Student: An aspartate on a loop of the target, a Micrococcales HxlR family transcriptional regulator, offers hydrogen bonds beside a hydrophobic helical patch. What does a nanobody need to fit there?

The target is: MTDRTSSRSDLPIEEAVGGACPSFVTAMDIIGRRWTGIIIEAIGRDCTGFAEISRFVGHIGDTMLAKRLRELETDGLVERTVVDTRPLRVRYTLTIAGLALLPILEDITSWGHAYGATENPTGTSDTHERDTRTTEEN

The starting nanobody is: EVQLVESGGGLVQPGGSLTLSCAASGFTFPIDFMAWYRQAPGKKRELVAGITRKGTSAYMDSVKGRFTISRDNAKNSVYLQMNSLRAEDTAVYYCAAAYGGKGSRMYWGQGTLVTVSS

Predicted starting complex, target first:
């Protein structure tokens, strides 16, 4: 069986032995790739076609999106299927492992809204307008 | 003040069936993701099944073919039909929901106990 959970060790663990947990490092390597978190969120909001995902993410080239989707498939977070429609379409859906990341990514977003500094010293003029606007865009 | 209220847990024999229900209230935006998690004593909470607003679902491997998640968006409710229950399915089952409103976050119910034993 080669599903997503079988590729992960179920160590009794979280054996945190005083350094970075290997599972944590692996997780950060996956979700830390540029675009990866946004792509997962797009699919979790039911953007299942390539063009839908591209529009949701914005500013991603087709080659990069295709690469990220293949990586997510390889990592066991996304499933790619051909849908029996006319014309045939490719559909991207989250696996159970990918779905499990959604609440984690939403918490990261919430942390960013509450505590993330967006002030840039070269763009200080924007700080006077940085108020509740970011909290209303969700 | 989103609230999630689970129901339908109980004692059932191995091989039996049970339907869990969860109703969400108090939200101001459509719920994007609803799910069932479970936690057995001494174990970590695990995602059992999840379902998106449009009905795309996924399951943990050990429940595929036995459990079915579904949702009713008009009622903001999610259901878990559990068939062919086994002793290892014994756990507290938690309903969970996430939505894309301001300050997106995960919401949890208080849990409903499912015991599978003869």
């Amino acid at each position: 069986m080669t599903d997503r959970t079988s590729s992960r060790s179920d160590l009794p663990i979280e054996e945190a032995v005083g350094g970075a947990c290997p599972s944590f490092v692996t997780a950060m390597d996956i979700i830390g790739r540029r675009w990866t978190g946004i792509i997962i969120e797009a699919i979790g909001r039911d953007c299942t076609g390539f063009a839908e995902i591209s529009r949701f993410v914005g500013h991603i080239g087709d080659t990069m999106l295709a690469k990220r989707l293949r990586e997510l498939e390889t990592d066991g977070l996304v499933e790619r299927t051909v849908v029996d429609t006319r014309p045939l379409r490719v559909r991207y859906t989250l696996t159970i492992a990918g779905l499990a990341l959604l609440p984690i990514l939403e918490d990261i977003t919430s942390w960013g809204h509450a505590y993330g500094a967006t002030e840039n010293p070269t763009g200080t003029s924007d700080t006077h307008e940085r108020d509740t606007r970011t909290t209303e865009e969700n | 003040e989103v609230q999630l209220v689970e129901s339908g847990g109980g004692l059932v024999q191995p091989g039996g069936s049970l339907t869990l229900s969860c109703a969400a209230s108090g939200f101001t935006f459509p719920i994007d993701f609803m799910a069932w998690y479970r936690q057995a004593p001494g174990k970590k909470r695990e995602l059992v099944a999840g379902i998106t607003r449009k009905g795309t679902s996924a399951y943990m491997d050990s429940v595929k073919g036995r459990f079915t998640i579904s949702r009713d968006n008009a009622k903001n409710s999610v259901y878990l039909q559990m068939n062919s229950l086994r002793a290892e399915d014994t756990a507290v089952y938690y309903c969970a929901a996430a939505y894309g409103g301001k300050g997106s976050r995960m919401y949890w119910g208080q849990g409903t106990l499912v015991t599978v034993s003869s």

Tutor: That aspartate is D46, numbering each chain sequentially rather than by an antibody scheme. All structures here are computed, and each substitution's effect is inferred from predictions rather than measured. Initially, binder T52 and the backbones of R53 and K54 hydrogen-bond to target D46, while binder D32 forms a salt bridge with target R45. Binder F33, L47, A58 and M106 cover the target's patch of I96, L99, A100, L102 and P103.

Student: What does G103->N do in the binder's CDR3?

Tutor: Predicted binding is essentially unchanged. The pose shifts, but neither glycine nor asparagine keeps a steady contact with the target. The start remains the running best.

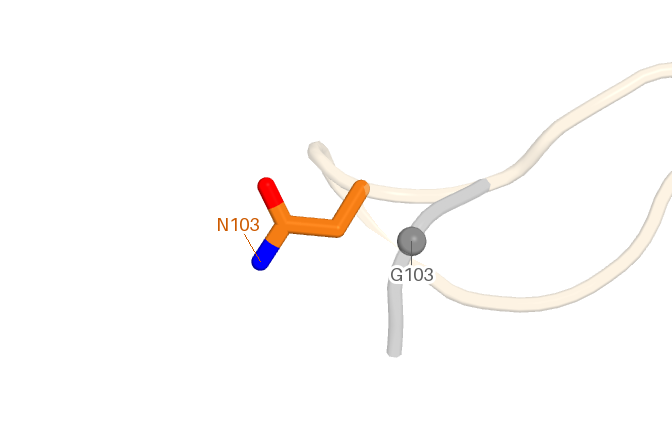
Binder G103->N, with the old binder laid onto the new pose, shows the old residue in gray and the new in orange; target residues, otherwise blue, are too distant to draw. Dashes in these pictures mark polar contacts in a single prediction; the discussion ignores those that don't recur across predictions.

Student: And G100->Y, in the same loop?

Tutor: The predicted effect is neutral. Glycine only grazes target R45 and N138, whereas tyrosine rests against R45 and E106. However, the pose moves and binder D32 loses its salt bridge, which may cancel the gain.

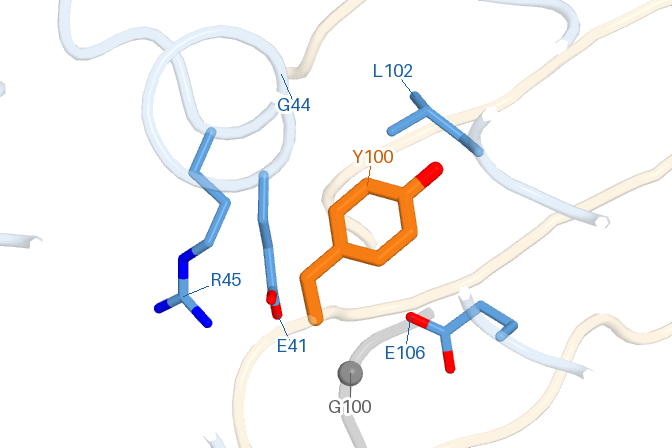
Binder G100->Y is shown with target E41, G44, R45, L102 and E106.

Student: What about A58->V with Y59->M in CDR2?

Tutor: This mutant is predicted to bind worse. Beforehand, alanine sits against target I96 and tyrosine just brushes it; afterwards, the binder cannot be placed reliably. Branched valine may crowd I96, but neither substitution can be blamed individually.

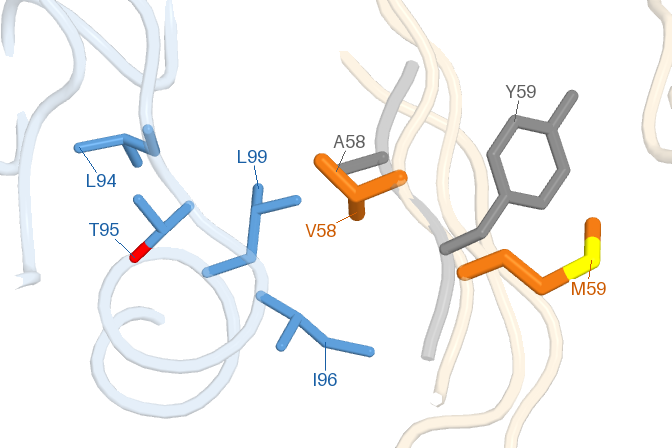
Binder A58->V and Y59->M appear with target L94, T95, I96 and L99.

Student: How does T52->Y with A58->L fare, also in CDR2?

Tutor: It is expected to reduce affinity sharply. Threonine's hydrogen bond to target D46 and alanine's contact with I96 give way to an uncertain pose. Both replacements are bulkier, so crowding at either position is plausible.

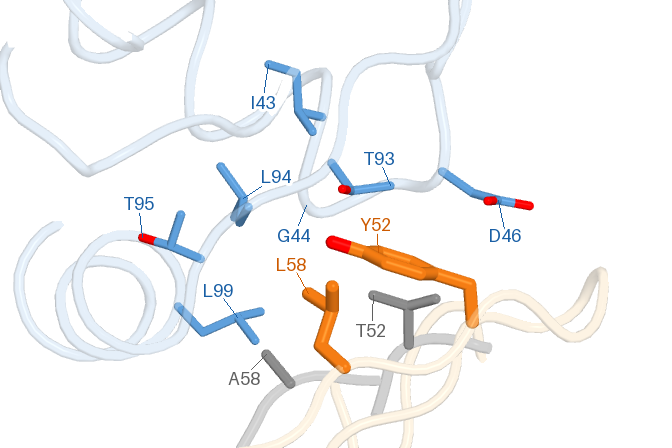
Binder T52->Y and A58->L appear among target residues including G44, D46, T93, T95 and L99.

Student: And G50->A in that loop?

Tutor: The predicted effect is strongly negative. Glycine lies just within reach of target I96 and L99, and with alanine no dependable pose emerges. Perhaps even a methyl group is too large here, or the backbone needs glycine's freedom.

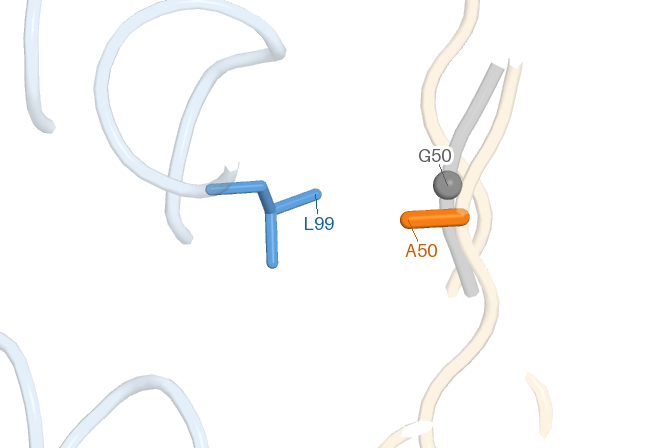
Binder G50->A is shown beside target L99.

Student: What happens with F29->L in CDR1?

Tutor: Expected affinity stays about level. Neither side chain engages the target steadily, so the interface seems indifferent to this hydrophobic exchange.

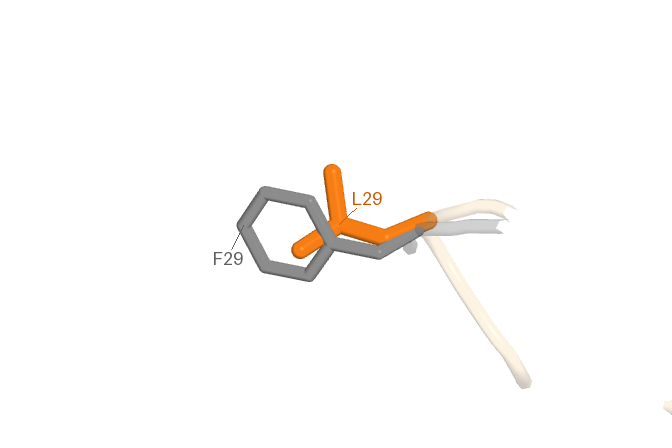
Binder F29->L is shown with the old binder laid onto the new pose and no target residue near enough to draw.

Student: And F29->L together with T52->S in CDR2?

Tutor: That mutant is predicted to bind far worse, with no trustworthy pose. Since F29->L alone is neutral, suspicion falls on position 52. Serine keeps a hydroxyl but lacks threonine's methyl, which may orient the hydrogen bond to target D46. The start is still the running best.

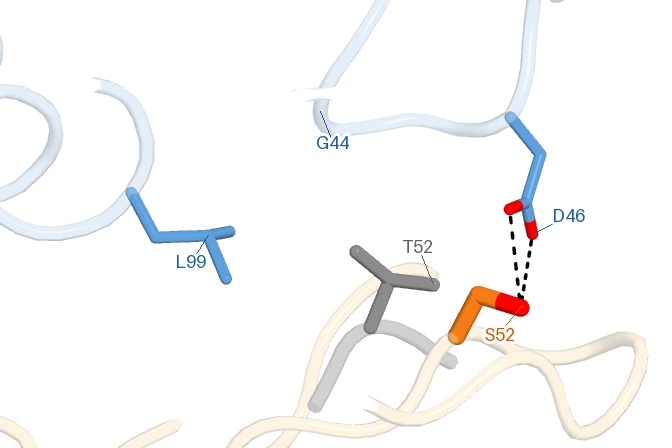
Binder T52->S appears with target G44, D46 and L99.

Student: What does G100->Q do in CDR3?

Tutor: It makes little difference to predicted binding. Unlike glycine, glutamine lies against target E41 and R45, hydrogen-bonds to E106 and makes a backbone hydrogen bond with R45. The added contacts leave the flat outcome unexplained.

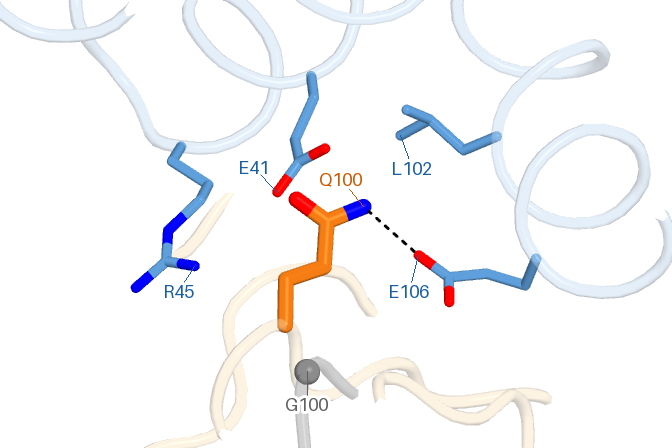
Binder G100->Q is drawn with target E41, R45, L102 and E106.

Student: How about A98->L, also in CDR3?

Tutor: It is expected to enhance affinity, and becomes the running best. Alanine has no steady contact, while leucine, in a shifted pose, lightly touches target L102 and E106. The longer hydrophobic side chain may begin to fill a gap, though such faint contacts are a thin explanation.

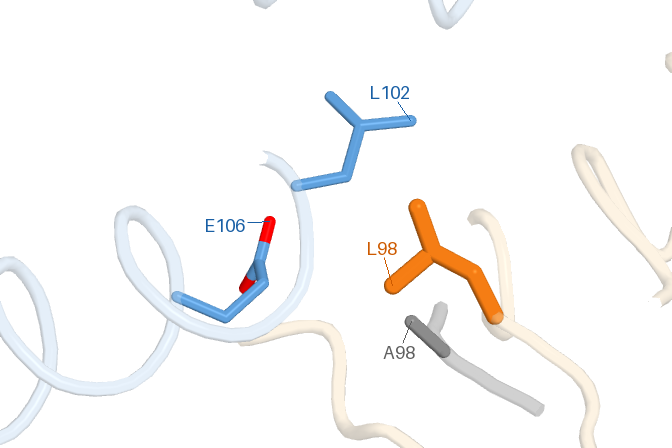
Binder A98->L is shown with target L102 and E106.

Student: With that carried forward, what about F33->I in CDR1?

Tutor: The predicted effect is strongly positive. Isoleucine keeps phenylalanine's contacts with target L99 and L102 and adds G44, while binder L98 now settles against target L102. A compact, branched side chain probably lets the surfaces fit more closely than the ring does. This mutant becomes the running best.

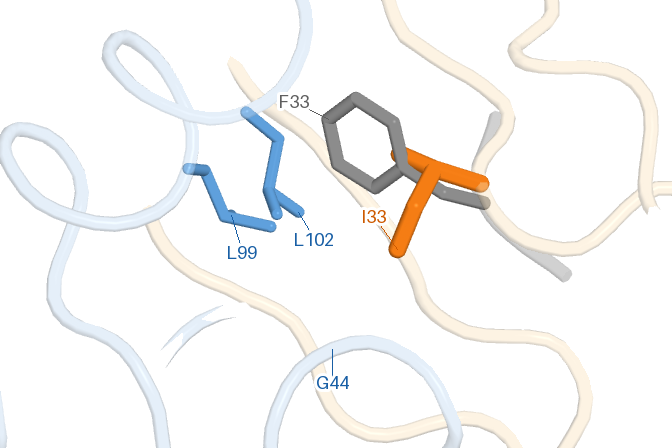
Binder F33->I appears with target G44, L99 and L102.

Student: What does G50->D do in CDR2?

Tutor: This mutant is predicted to bind much worse. Glycine skims target I96 and L99, whereas aspartate leaves the pose unresolved. A charge suits those hydrophobic neighbors poorly, but alanine's similar outcome suggests that space or backbone shape is the shared problem.

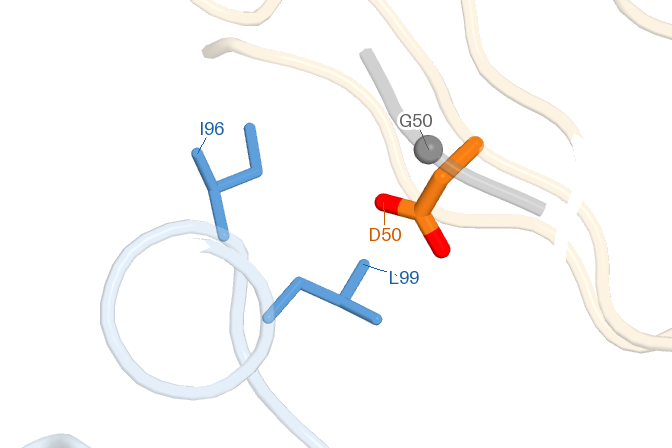
Binder G50->D is drawn with target I96 and L99.

Student: And T56->S in CDR2 with G100->V in CDR3?

Tutor: Together they are expected to enhance affinity, and both join the running best. Serine gives up threonine's hydrogen bond to target R91 and its packing against T93, only brushing those residues and D46. Valine nestles against target E41, R45 and L102, where glycine merely grazes R45. Binder L98 also reaches target P103, and the backbones of binder G101 and K102 gain hydrogen bonds to target E106. Valine may steady the loop, but neither substitution appears alone, so the credit belongs to the pair.

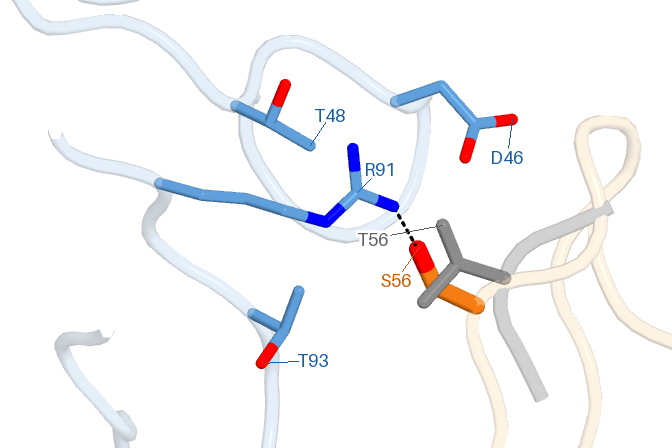
Binder T56->S is shown with target D46, T48, R91 and T93.

Student: What about reversing a CDR2 charge with R53->E?

Tutor: Predicted affinity hardly moves, so arginine stays. The hydrogen bond to target D46 uses the backbone and survives. Glutamate brings a like charge near D46, possibly offset by binder T52 now packing against that aspartate.

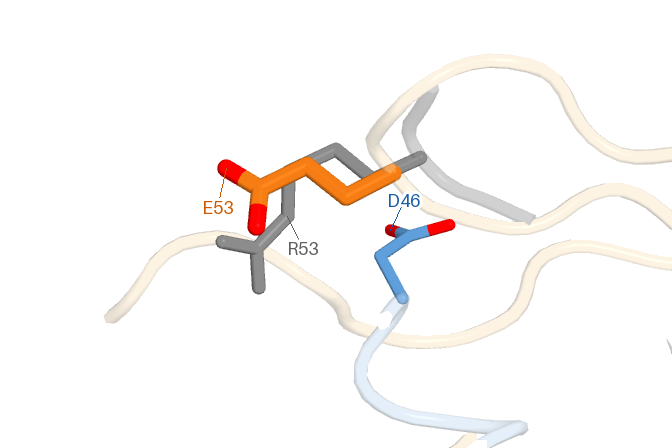
Binder R53->E appears beside target D46.

Student: And S104->N in CDR3?

Tutor: It is predicted to bind about as well, and is not kept. In the running best, serine only skims target E106; asparagine does likewise and brushes E137. Such marginal contacts probably contribute little.

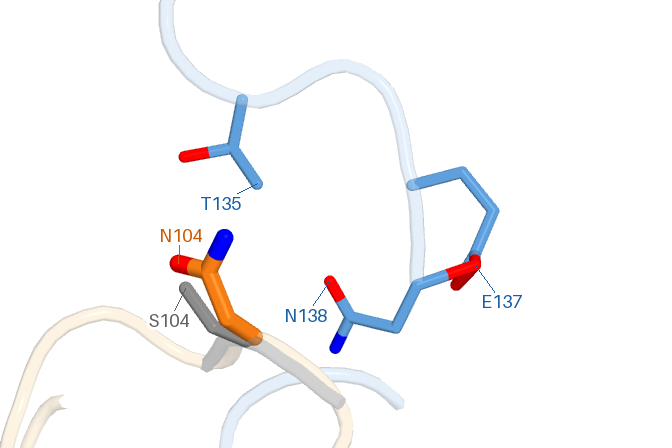
Binder S104->N is drawn with target T135, E137 and N138.

Student: How does K102->Y with G103->K fare in that loop?

Tutor: The predicted effect is negative, so the running best stands. Both original residues hydrogen-bond to target E106 through their backbones. In the shifted pose, tyrosine instead meets target H128 and R130, lysine meets T134, and binder L98 loses its packing against E106. Contacts with the target's tail seem a poor trade for those with the helix.

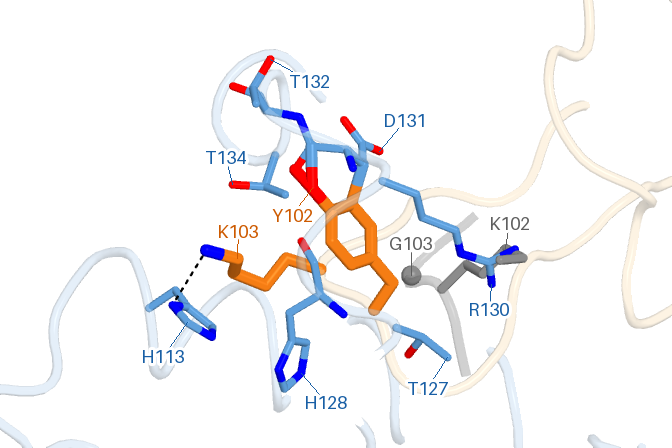
Binder K102->Y and G103->K appear among target residues including H128, R130 and T134.

Student: What does D32->Q do in CDR1?

Tutor: It is expected to reduce affinity. Aspartate's salt bridge with target R45 becomes a glancing touch from neutral glutamine. Binder V100 also loses target L102, and binder G101 and K102 lose their bonds to E106, suggesting that the charge pair helps position CDR3.

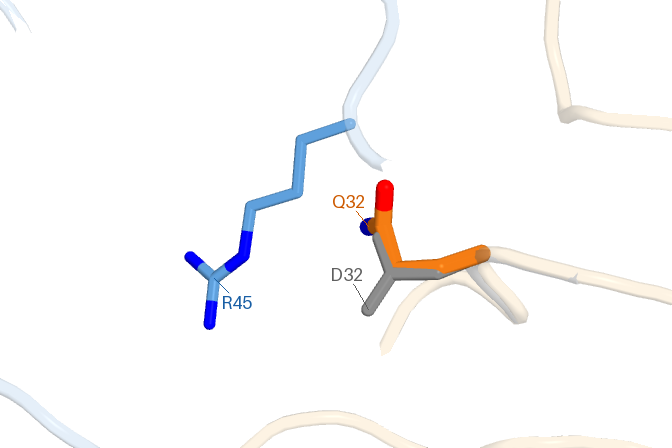
Binder D32->Q is shown beside target R45.

Student: Which design ranks best overall?

Tutor: The one carrying F33->I, T56->S, A98->L and G100->V. It is predicted to bind far better than the start, with a confidently modelled interface.

Its sequence is: EVQLVESGGGLVQPGGSLTLSCAASGFTFPIDIMAWYRQAPGKKRELVAGITRKGSSAYMDSVKGRFTISRDNAKNSVYLQMNSLRAEDTAVYYCAALYVGKGSRMYWGQGTLVTVSS

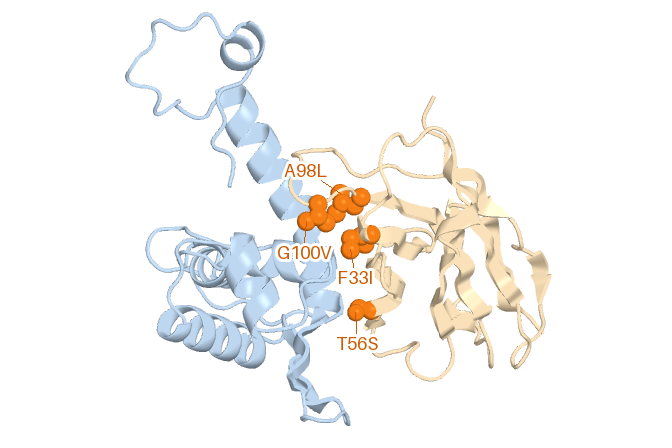
The whole final complex shows the target in pale blue and the binder in pale orange, with side chains that differ from the start as orange spheres.

Student: So what does this target want from a binder?

Tutor: The predictions favor aliphatic side chains around target L102: isoleucine at binder position 33, leucine at 98 and, at least alongside S56, valine at 100. Binder L47, A58 and M106 cover the rest of the hydrophobic patch. On the polar side, they favor an acidic residue at 32 facing target R45, threonine at 52 and the neighboring backbone holding target D46, and the backbone of binder 101 to 103 bonding to target E106.

They disfavor adding a side chain at binder G50, neutralizing D32 or drawing CDR3 toward the target's tail. On the evidence of paired substitutions, they also argue against replacing T52 or enlarging A58.